Designing an antibody against a YkoF-like protein

The target is a bacterial protein annotated as containing a putative thiamin/hydroxymethyl pyrimidine-binding YkoF domain.

Target sequence: MLITAQFSIYPLKVENYGDYVYDTVRIVKSFGLDVTVGPTSSVTYGDSELIFKAFNEVMRQFEGKVHFVFVITLSNACPKP

Starting antibody Fv: VH: QVHLVQSGSELKKPGASVKVSCKASGYTSDILEMKWVRQAPGQGLEWMGWIYIVSGKPAYAQGFTGRFVFSLDTSVDTAFLEISSLKTEDTGIYYCATQFLGGGDPDDPGLGHEDVWGRGTLVTVSS VL: QSVLTQPPSASGTPGQSVNISCSGSSSYIGNRPVYWYQQLPGTAPKLLIYRANIRPSGVPDRFSGSKSDTSASLAISGLRSEDEADYYCATFNLVEDDGLFGGGTKLTVL

In silico complex, binder last:
């Protein structure tokens, strides 16, 4: 199904957390999803199965490298822009 | 570890085509994009663009949106750069490169990016 | 002509320090990750510094970087003859799908 996903990454015990934000966006874009980067979070729109694969890859890339909080908000009520 | 092996040198005439390959081996599941860089003889590095590995979507830098095509064959972990209608100014070394997250530890997460470059492919275009 | 401007050359003697500058606009430097590459003669480039000031594993701590809104700097302390190479600053932005190299700086160690 088509959804909007707002997401933010919060790595723990790091000083360069902006690099993890950048890499999170990089990973999501690698799945062919467009990403709008906002001041506190990022937004993507697309097929839910593809978006969840992208989010799973974010977690896989950070596994064993950094502890993090990944905040995700999903909606099916936002029309495509 | 990831290694990038590029195809051998090419000698071509103007108007011909060339296809440079870049085969990835090792821990390739962590590669997200393959970058292409040109270096003309005696000149600096020039960013051509990249291709996203999962989606296959290319992104071309300004000036590379015409005769240059990035593609993938994921069955053999290989990226390709194809140049059509070759001109003498296309002479140079063509590098593939990728960047991935290096080692780290959640209790001491000083991890960084690692980069890997192919050795380059010399393409010579002359009459 | 590169949007990222580097001096075409730099020099020093063994044991000295040298700085290589990279100048641009805030849209190309201040708001983007900045990278430094070393290219030894006849070899592929090698990443020295990423995100303005971070060294990859295996890069000696005598290499360091810094950034302001419109410039970046690569510093090499304890200069050695093997540091004789071309040095490039670069910026990449995967969100906007663009990237640039500076024109390069040839470092000579006398």
């Amino acid at each position: 199904m088509l959804i909007t996903a707002q997401f933010s990454i919060y790595p723990l015990k790091v000083e360069n957390y902006g690099d993890y934000v950048y890499d999170t966006v990089r990973i999501v874009k690698s799945f062919g999803l467009d990403v709008t980067v906002g001041p506190t979070s990022s937004v993507t729109y697309g097929d839910s199965e593809l978006i969840f694969k992208a989010f799973n890859e974010v977690m896989r890339q950070f596994e064993g490298k950094v502890h993090f909080v990944f905040v995700i908000t999903l909606s099916n009520a936002c029309p495509k822009p | 570890q990831v290694h990038l092996v590029q195809s051998g040198s090419e000698l071509k005439k103007p108007g011909a085509s060339v296809k440079v390959s870049c085969k990835a081996s090792g821990y390739t599941s962590d590669i997200l994009e393959m970058k292409w860089v040109r270096q003309a003889p005696g000149q600096g590095l020039e960013w051509m663009g990249w291709i996203y590995i999962v989606s296959g979507k290319p992104a071309y830098a300004q000036g590379f949106t015409g005769r240059f095509v990035f593609s993938l064959d994921t069955s053999v972990d290989t990226a390709f750069l194809e140049i059509s209608s070759l001109k003498t100014e296309d002479t140079g070394i063509y590098y593939c490169a990728t960047q991935f997250l290096g080692g780290g530890d959640p209790d001491d997460p000083g991890l960084g990016h690692e980069d890997v470059w192919g050795r380059g492919t010399l393409v010579t275009v002359s009459s | 002509q590169s949007v990222l401007t580097q001096p075409p050359s730099a020099s020093g003697t063994p044991g000295q320090s040298v700085n290589i500058s990279c100048s641009g606009s805030s849209s190309y430097i201040g708001n983007r990750p900045v990278y430094w590459y070393q290219q030894l003669p006849g070899t592929a480039p090698k990443l020295l510094i990423y995100r303005a000031n971070i060294r990859p594993s295996g890069v000696p701590d005598r290499f360091s970087g810094s950034k302001s809104d419109t410039s970046a700097s690569l510093a090499i302390s304890g200069l050695r003859s093997e540091d004789e190479a071309d040095y490039y600053c670069a910026t990449f932005n995967l969100v906007e799908d663009d990237g640039l190299f500076g024109g390069g700086t040839k470092l000579t160690v006398l």

The site spans two helical stretches, G18 to F31 and E57 to F62, and their neighboring loops. Heavy-chain residues carry the prefix H:, light-chain residues L:, and target residues none. Numbering is sequential along each chain. Every structure and binding outcome here is computed rather than measured. Each variant is built on the running best and compared with it.

1. The swap L:D98Y replaces a CDR-L3 aspartate that has no regular contact with the target. Predicted affinity is essentially unchanged, and the starting design stays. The tyrosine finds no partner either, so this position probably contributes little.

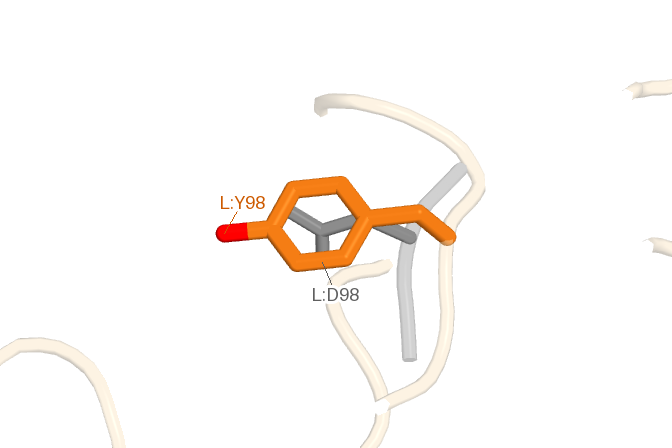
L:D98Y, with no target residue near enough to draw; close-ups show old side chains in gray, new ones in orange and target residues in blue. Dashes in these pictures mark polar contacts in a single prediction; a bond that most other predictions lack is treated as absent in the text.

2. This variant combines H:D30Q, H:S55E and L:L94F. H:D30 forms a salt bridge with R60, H:S55 a backbone hydrogen bond with S30, and L:L94 lies against Y22 and R26 while its backbone bonds to Y22 and K29. The variant ranks far lower. The glutamine bonds to K65 instead, and the links to R60, S30 and K29 disappear. These polar losses plausibly add up, though no single swap can be blamed.

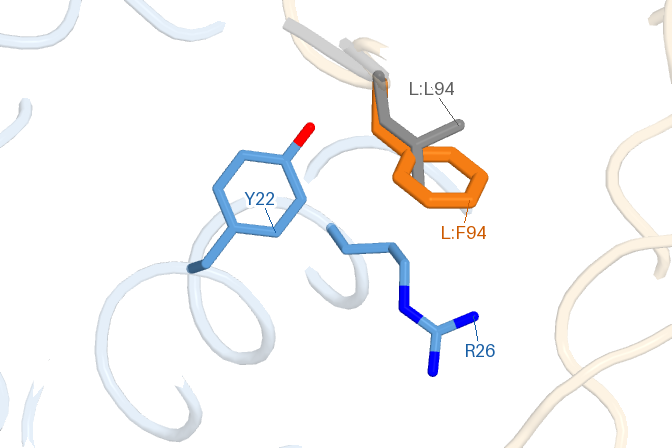
L:L94F beside Y22 and R26.

3. H:E33R, H:P109L and L:V95L alter, respectively, a salt bridge with R26, a proline resting against K13, V14 and V66, and a contact with V25. Predicted affinity is far lower. The variant cannot be placed reliably on the target, so its contacts are unknown. Putting arginine opposite R26 could turn attraction into repulsion, but the other swaps may also matter.

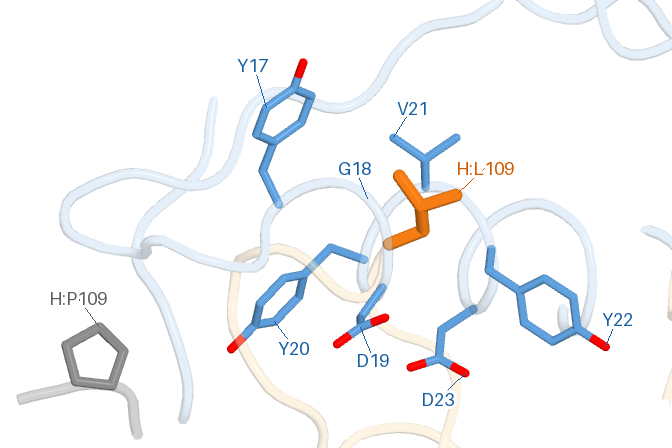
H:P109L with target residues Y17 to D23, the variant overlaid on the earlier design's pose.

4. Next come H:S29D, H:D105Y and H:L111I. H:S29 bonds to R60 through its backbone, H:D105 grazes G64 and K65, and H:L111 leans on Y20. The ranking is about level, so the running best stands. The R60 bond survives and the tyrosine engages K65, V66 and H67, but the isoleucine loses Y20. Gains and losses may cancel.

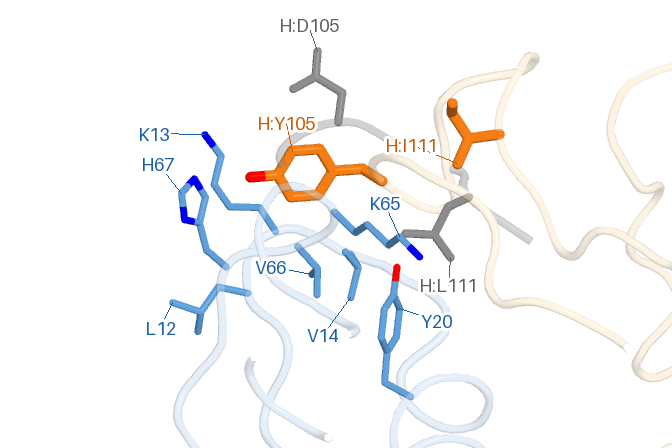
H:D105Y and H:L111I near Y20, K65, V66 and H67, the old binder overlaid on the new pose.

5. The swaps here are H:V54H, H:L101I and L:N93D. H:V54 touches F31, H:L101 sits among D23, Q61 and F62 with a backbone bond to K65, and L:N93 only brushes Y22. Together they are predicted to strengthen binding, and all three enter the running best. The histidine covers both S30 and F31, the isoleucine adds I27 to the leucine's contacts, and the aspartate remains peripheral. Closer packing against the helices is a likely reason, though the swaps are not separated.

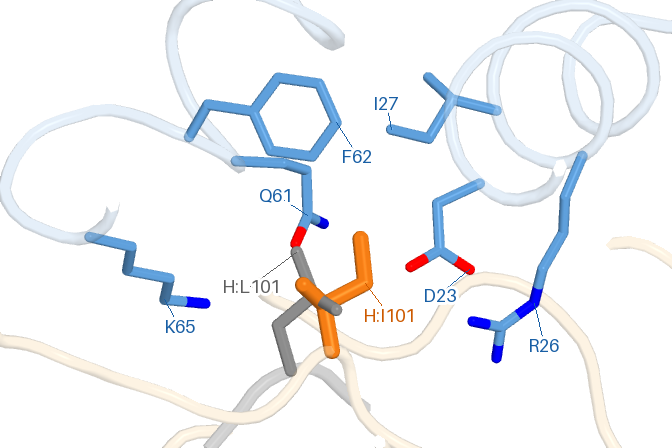
H:L101I among D23, R26, I27, Q61, F62 and K65.

6. H:H54G alone removes the CDR-H2 side chain covering S30 and F31. Predicted affinity is lower. Glycine scarcely reaches S30 and loses F31, while the backbone bonds from H:S29 to R60 and H:D30 to Q61 also go. A side chain here seems to supply packing and help seat the neighboring loop.

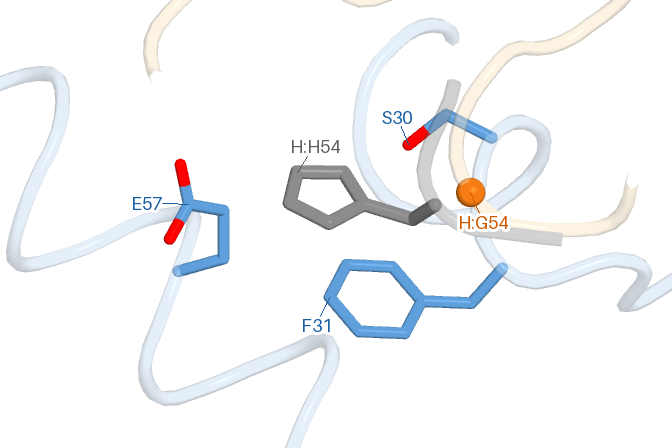
H:H54G with S30, F31 and E57.

7. H:Y52F, H:G103F and H:H113F introduce three phenylalanines. H:Y52 lies against K29 and S30, H:G103 skims K65, and H:H113 has no consistent partner in the running best. This variant ranks lower. H:F52 keeps only S30, H:F103 meets K65, and H:F113 remains unengaged. H:I101 loses I27 and Q61, suggesting that added bulk in CDR-H3 may unsettle its fit.

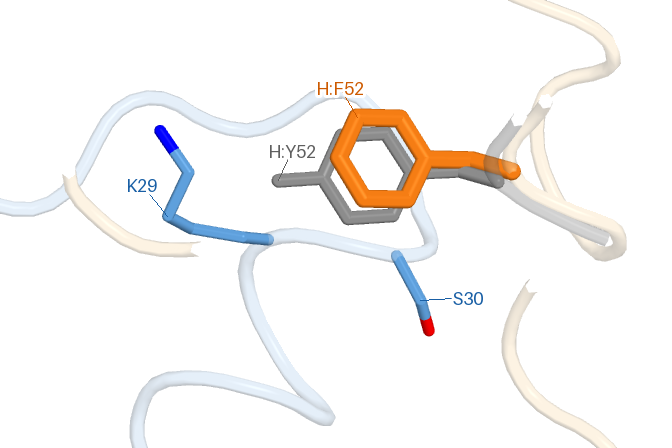
H:Y52F beside K29 and S30.

8. L:L94V shortens the CDR-L3 leucine that contacts Y22 and R26 and makes backbone bonds to Y22 and K29. Predicted affinity is higher, and the variant becomes the running best. Valine preserves all these interactions and also touches V25. Since this is the only swap, the gain is its own; a compact, branched side chain probably fits the helix face more snugly.

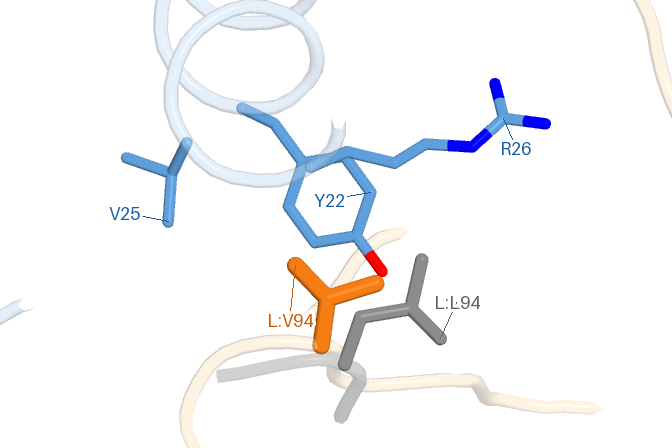
L:L94V with Y22, V25 and R26.

9. This variant carries H:D30I, H:S55I and L:R51Q. H:D30 pairs with R60 and H:S55 hydrogen-bonds to the S30 backbone. L:R51 pairs with D23, bonds to the D19 backbone and touches Y22, though it sits near the like-charged R26. The combination is predicted to weaken binding greatly. Both salt bridges and the S30 bonds vanish, and the glutamine merely rests against D19. As in variant 2, changing H:D30 and H:S55 together accompanies a large drop, so their polar contacts probably matter.

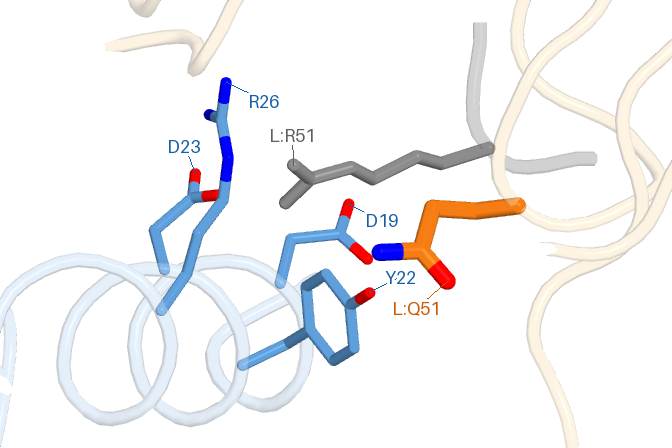
L:R51Q near D19, Y22, D23 and R26.

10. H:I101Y, H:G102L and H:G104R all enlarge CDR-H3 residues. H:I101 nestles among D23, I27, Q61 and F62. Both glycines make backbone bonds to Y20, and H:G104 another to K65. Predicted affinity is lower. The tyrosine has no lasting contact, and the leucine and arginine only skirt the loop around K65. This stretch appears to need modest side chains to lie close to the target.

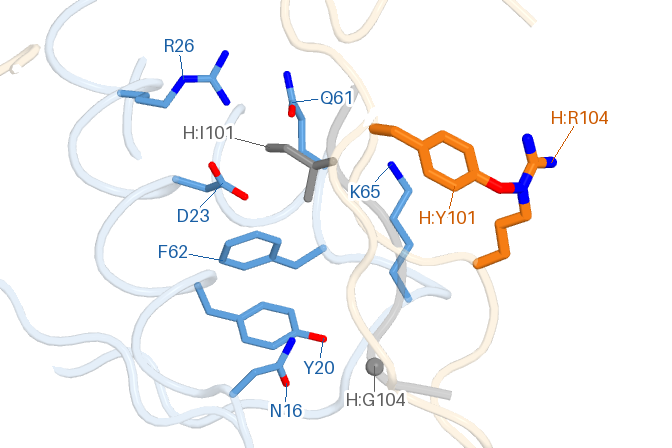
H:I101Y and H:G104R with nearby residues including Y20, D23, Q61, F62 and K65.

11. Here H:G104R joins H:L32G and L:D97S. H:G104 bonds to Y20 and K65, H:L32 lies across R26, I27 and S30, and L:D97 forms a salt bridge with K29. The variant ranks far lower. The arginine finds no partner, H:G32 hardly reaches S30, and the serine only grazes K29. Weakening three loops' contacts at once likely explains the size of the drop.

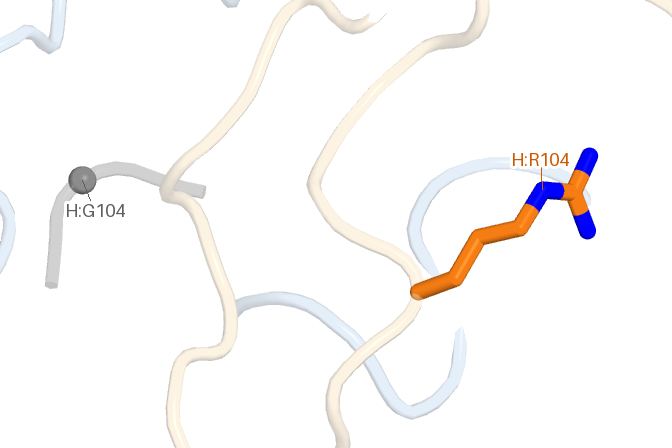
H:G104R, the old binder overlaid on the new pose, with no target residue near enough to draw.

12. H:S29H, L:P33K and L:D97N change residues that, in turn, bond to R60 through the backbone, touch Y22 and pair with K29. They are predicted to weaken binding. The histidine adds contacts with R60 and the lysine gains a salt bridge with D19, but the asparagine lets go of K29. The CDR-H3 glycines also lose their bonds to Y20. The missing charge opposite K29 may outweigh the additions.

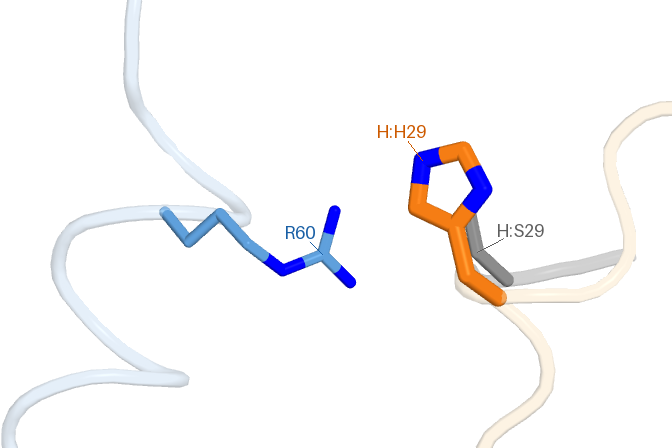
H:S29H beside R60.

13. H:I101T, L:P33A and L:V94A each reduce a side chain. H:I101 contacts D23, I27, Q61 and F62, L:P33 touches Y22, and L:V94 covers Y22, V25 and R26. Predicted affinity is lower. The threonine shifts to Y20 and hydrogen-bonds with D23, L:A33 loses Y22, and L:A94 loses V25 and the backbone bond to K29. These positions probably need enough nonpolar volume to fill their spaces.

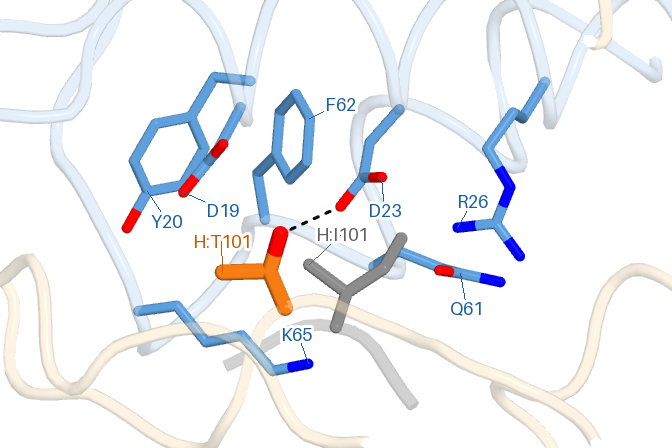
H:I101T with surrounding residues including Y20, D23, Q61 and F62.

14. The light chain receives L:Y28E, L:P33Y and L:V95I. L:Y28 has no regular partner, L:P33 touches Y22, and L:V95 now rests on V37. The variant ranks higher and becomes the running best, with all three swaps. L:Y33 lies against Y22 and D19 and hydrogen-bonds to D19, L:I95 adds Y22 to its V37 contact, and L:E28 stays unengaged. Fuller enclosure of Y22 is a plausible cause. The glycine bonds to Y20 disappear here too, so they seem dispensable.

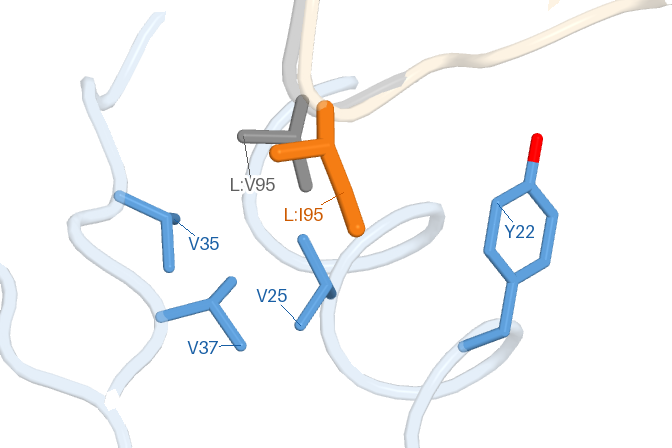
L:V95I among Y22, V25, V35 and V37.

15. This variant brings together H:P106L, H:G110N and L:D97M. H:P106 lies along G64 to H67, H:G110 brushes Y20, and L:D97 pairs with K29. Predicted affinity is lower, leaving the running best in place. The leucine loses K65, the asparagine bonds to the E15 backbone, and the methionine has no partner. Every replacement of L:D97 accompanies a drop, which suggests its salt bridge matters, although it is never changed alone.

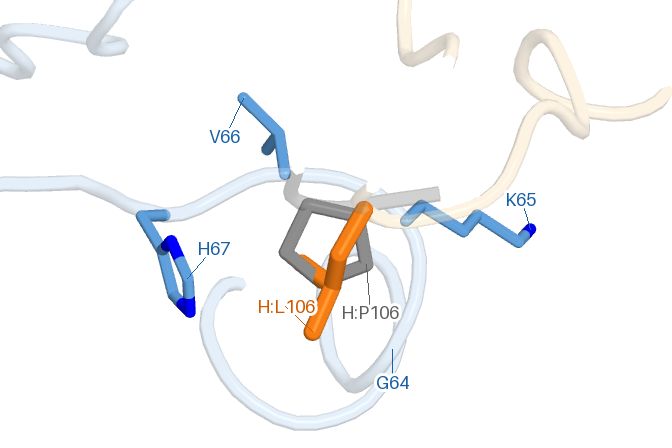
H:P106L beside G64, K65, V66 and H67.

The overall best is variant 14, carrying H:V54H, H:L101I, L:Y28E, L:P33Y, L:N93D, L:L94V and L:V95I. Its interface is modelled with confidence, and its predicted affinity is far higher than the starting design's.

Final sequences: VH: QVHLVQSGSELKKPGASVKVSCKASGYTSDILEMKWVRQAPGQGLEWMGWIYIHSGKPAYAQGFTGRFVFSLDTSVDTAFLEISSLKTEDTGIYYCATQFIGGGDPDDPGLGHEDVWGRGTLVTVSS VL: QSVLTQPPSASGTPGQSVNISCSGSSSEIGNRYVYWYQQLPGTAPKLLIYRANIRPSGVPDRFSGSKSDTSASLAISGLRSEDEADYYCATFDVIEDDGLFGGGTKLTVL

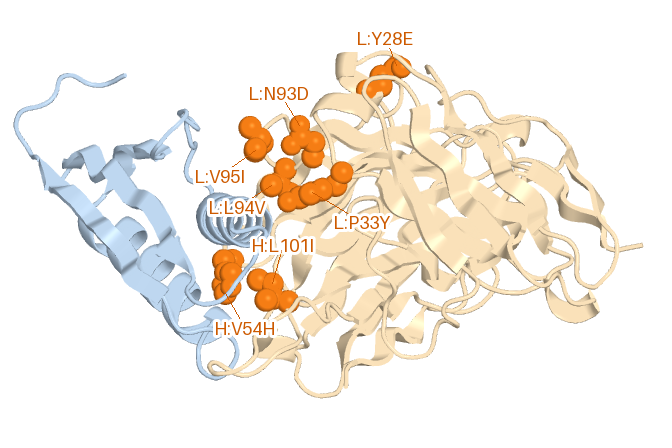
The final complex, with the target in pale blue, the binder in pale orange and side chains that differ from the start as orange spheres.

The predictions favor close packing along the helix that bears Y22, R26 and F31. Single swaps give the clearest evidence: valine over leucine at L:94, and histidine over glycine at H:54. Combined swaps support isoleucine at H:101 between the helices, leucine at H:32, and tyrosine at L:33 with isoleucine at L:95 around Y22.

Around this packing, the predictions favor complementary charges: acidic H:D30, H:E33 and L:D97 opposite R60, R26 and K29, and basic L:R51 opposite D23. They also favor a small polar residue at H:55 for the S30 backbone. These preferences are less certain because each is tested alongside other swaps. The changes to avoid are neutralizing or reversing those charges, stripping back the packing side chains, and crowding H:101 to H:104 with bulky residues.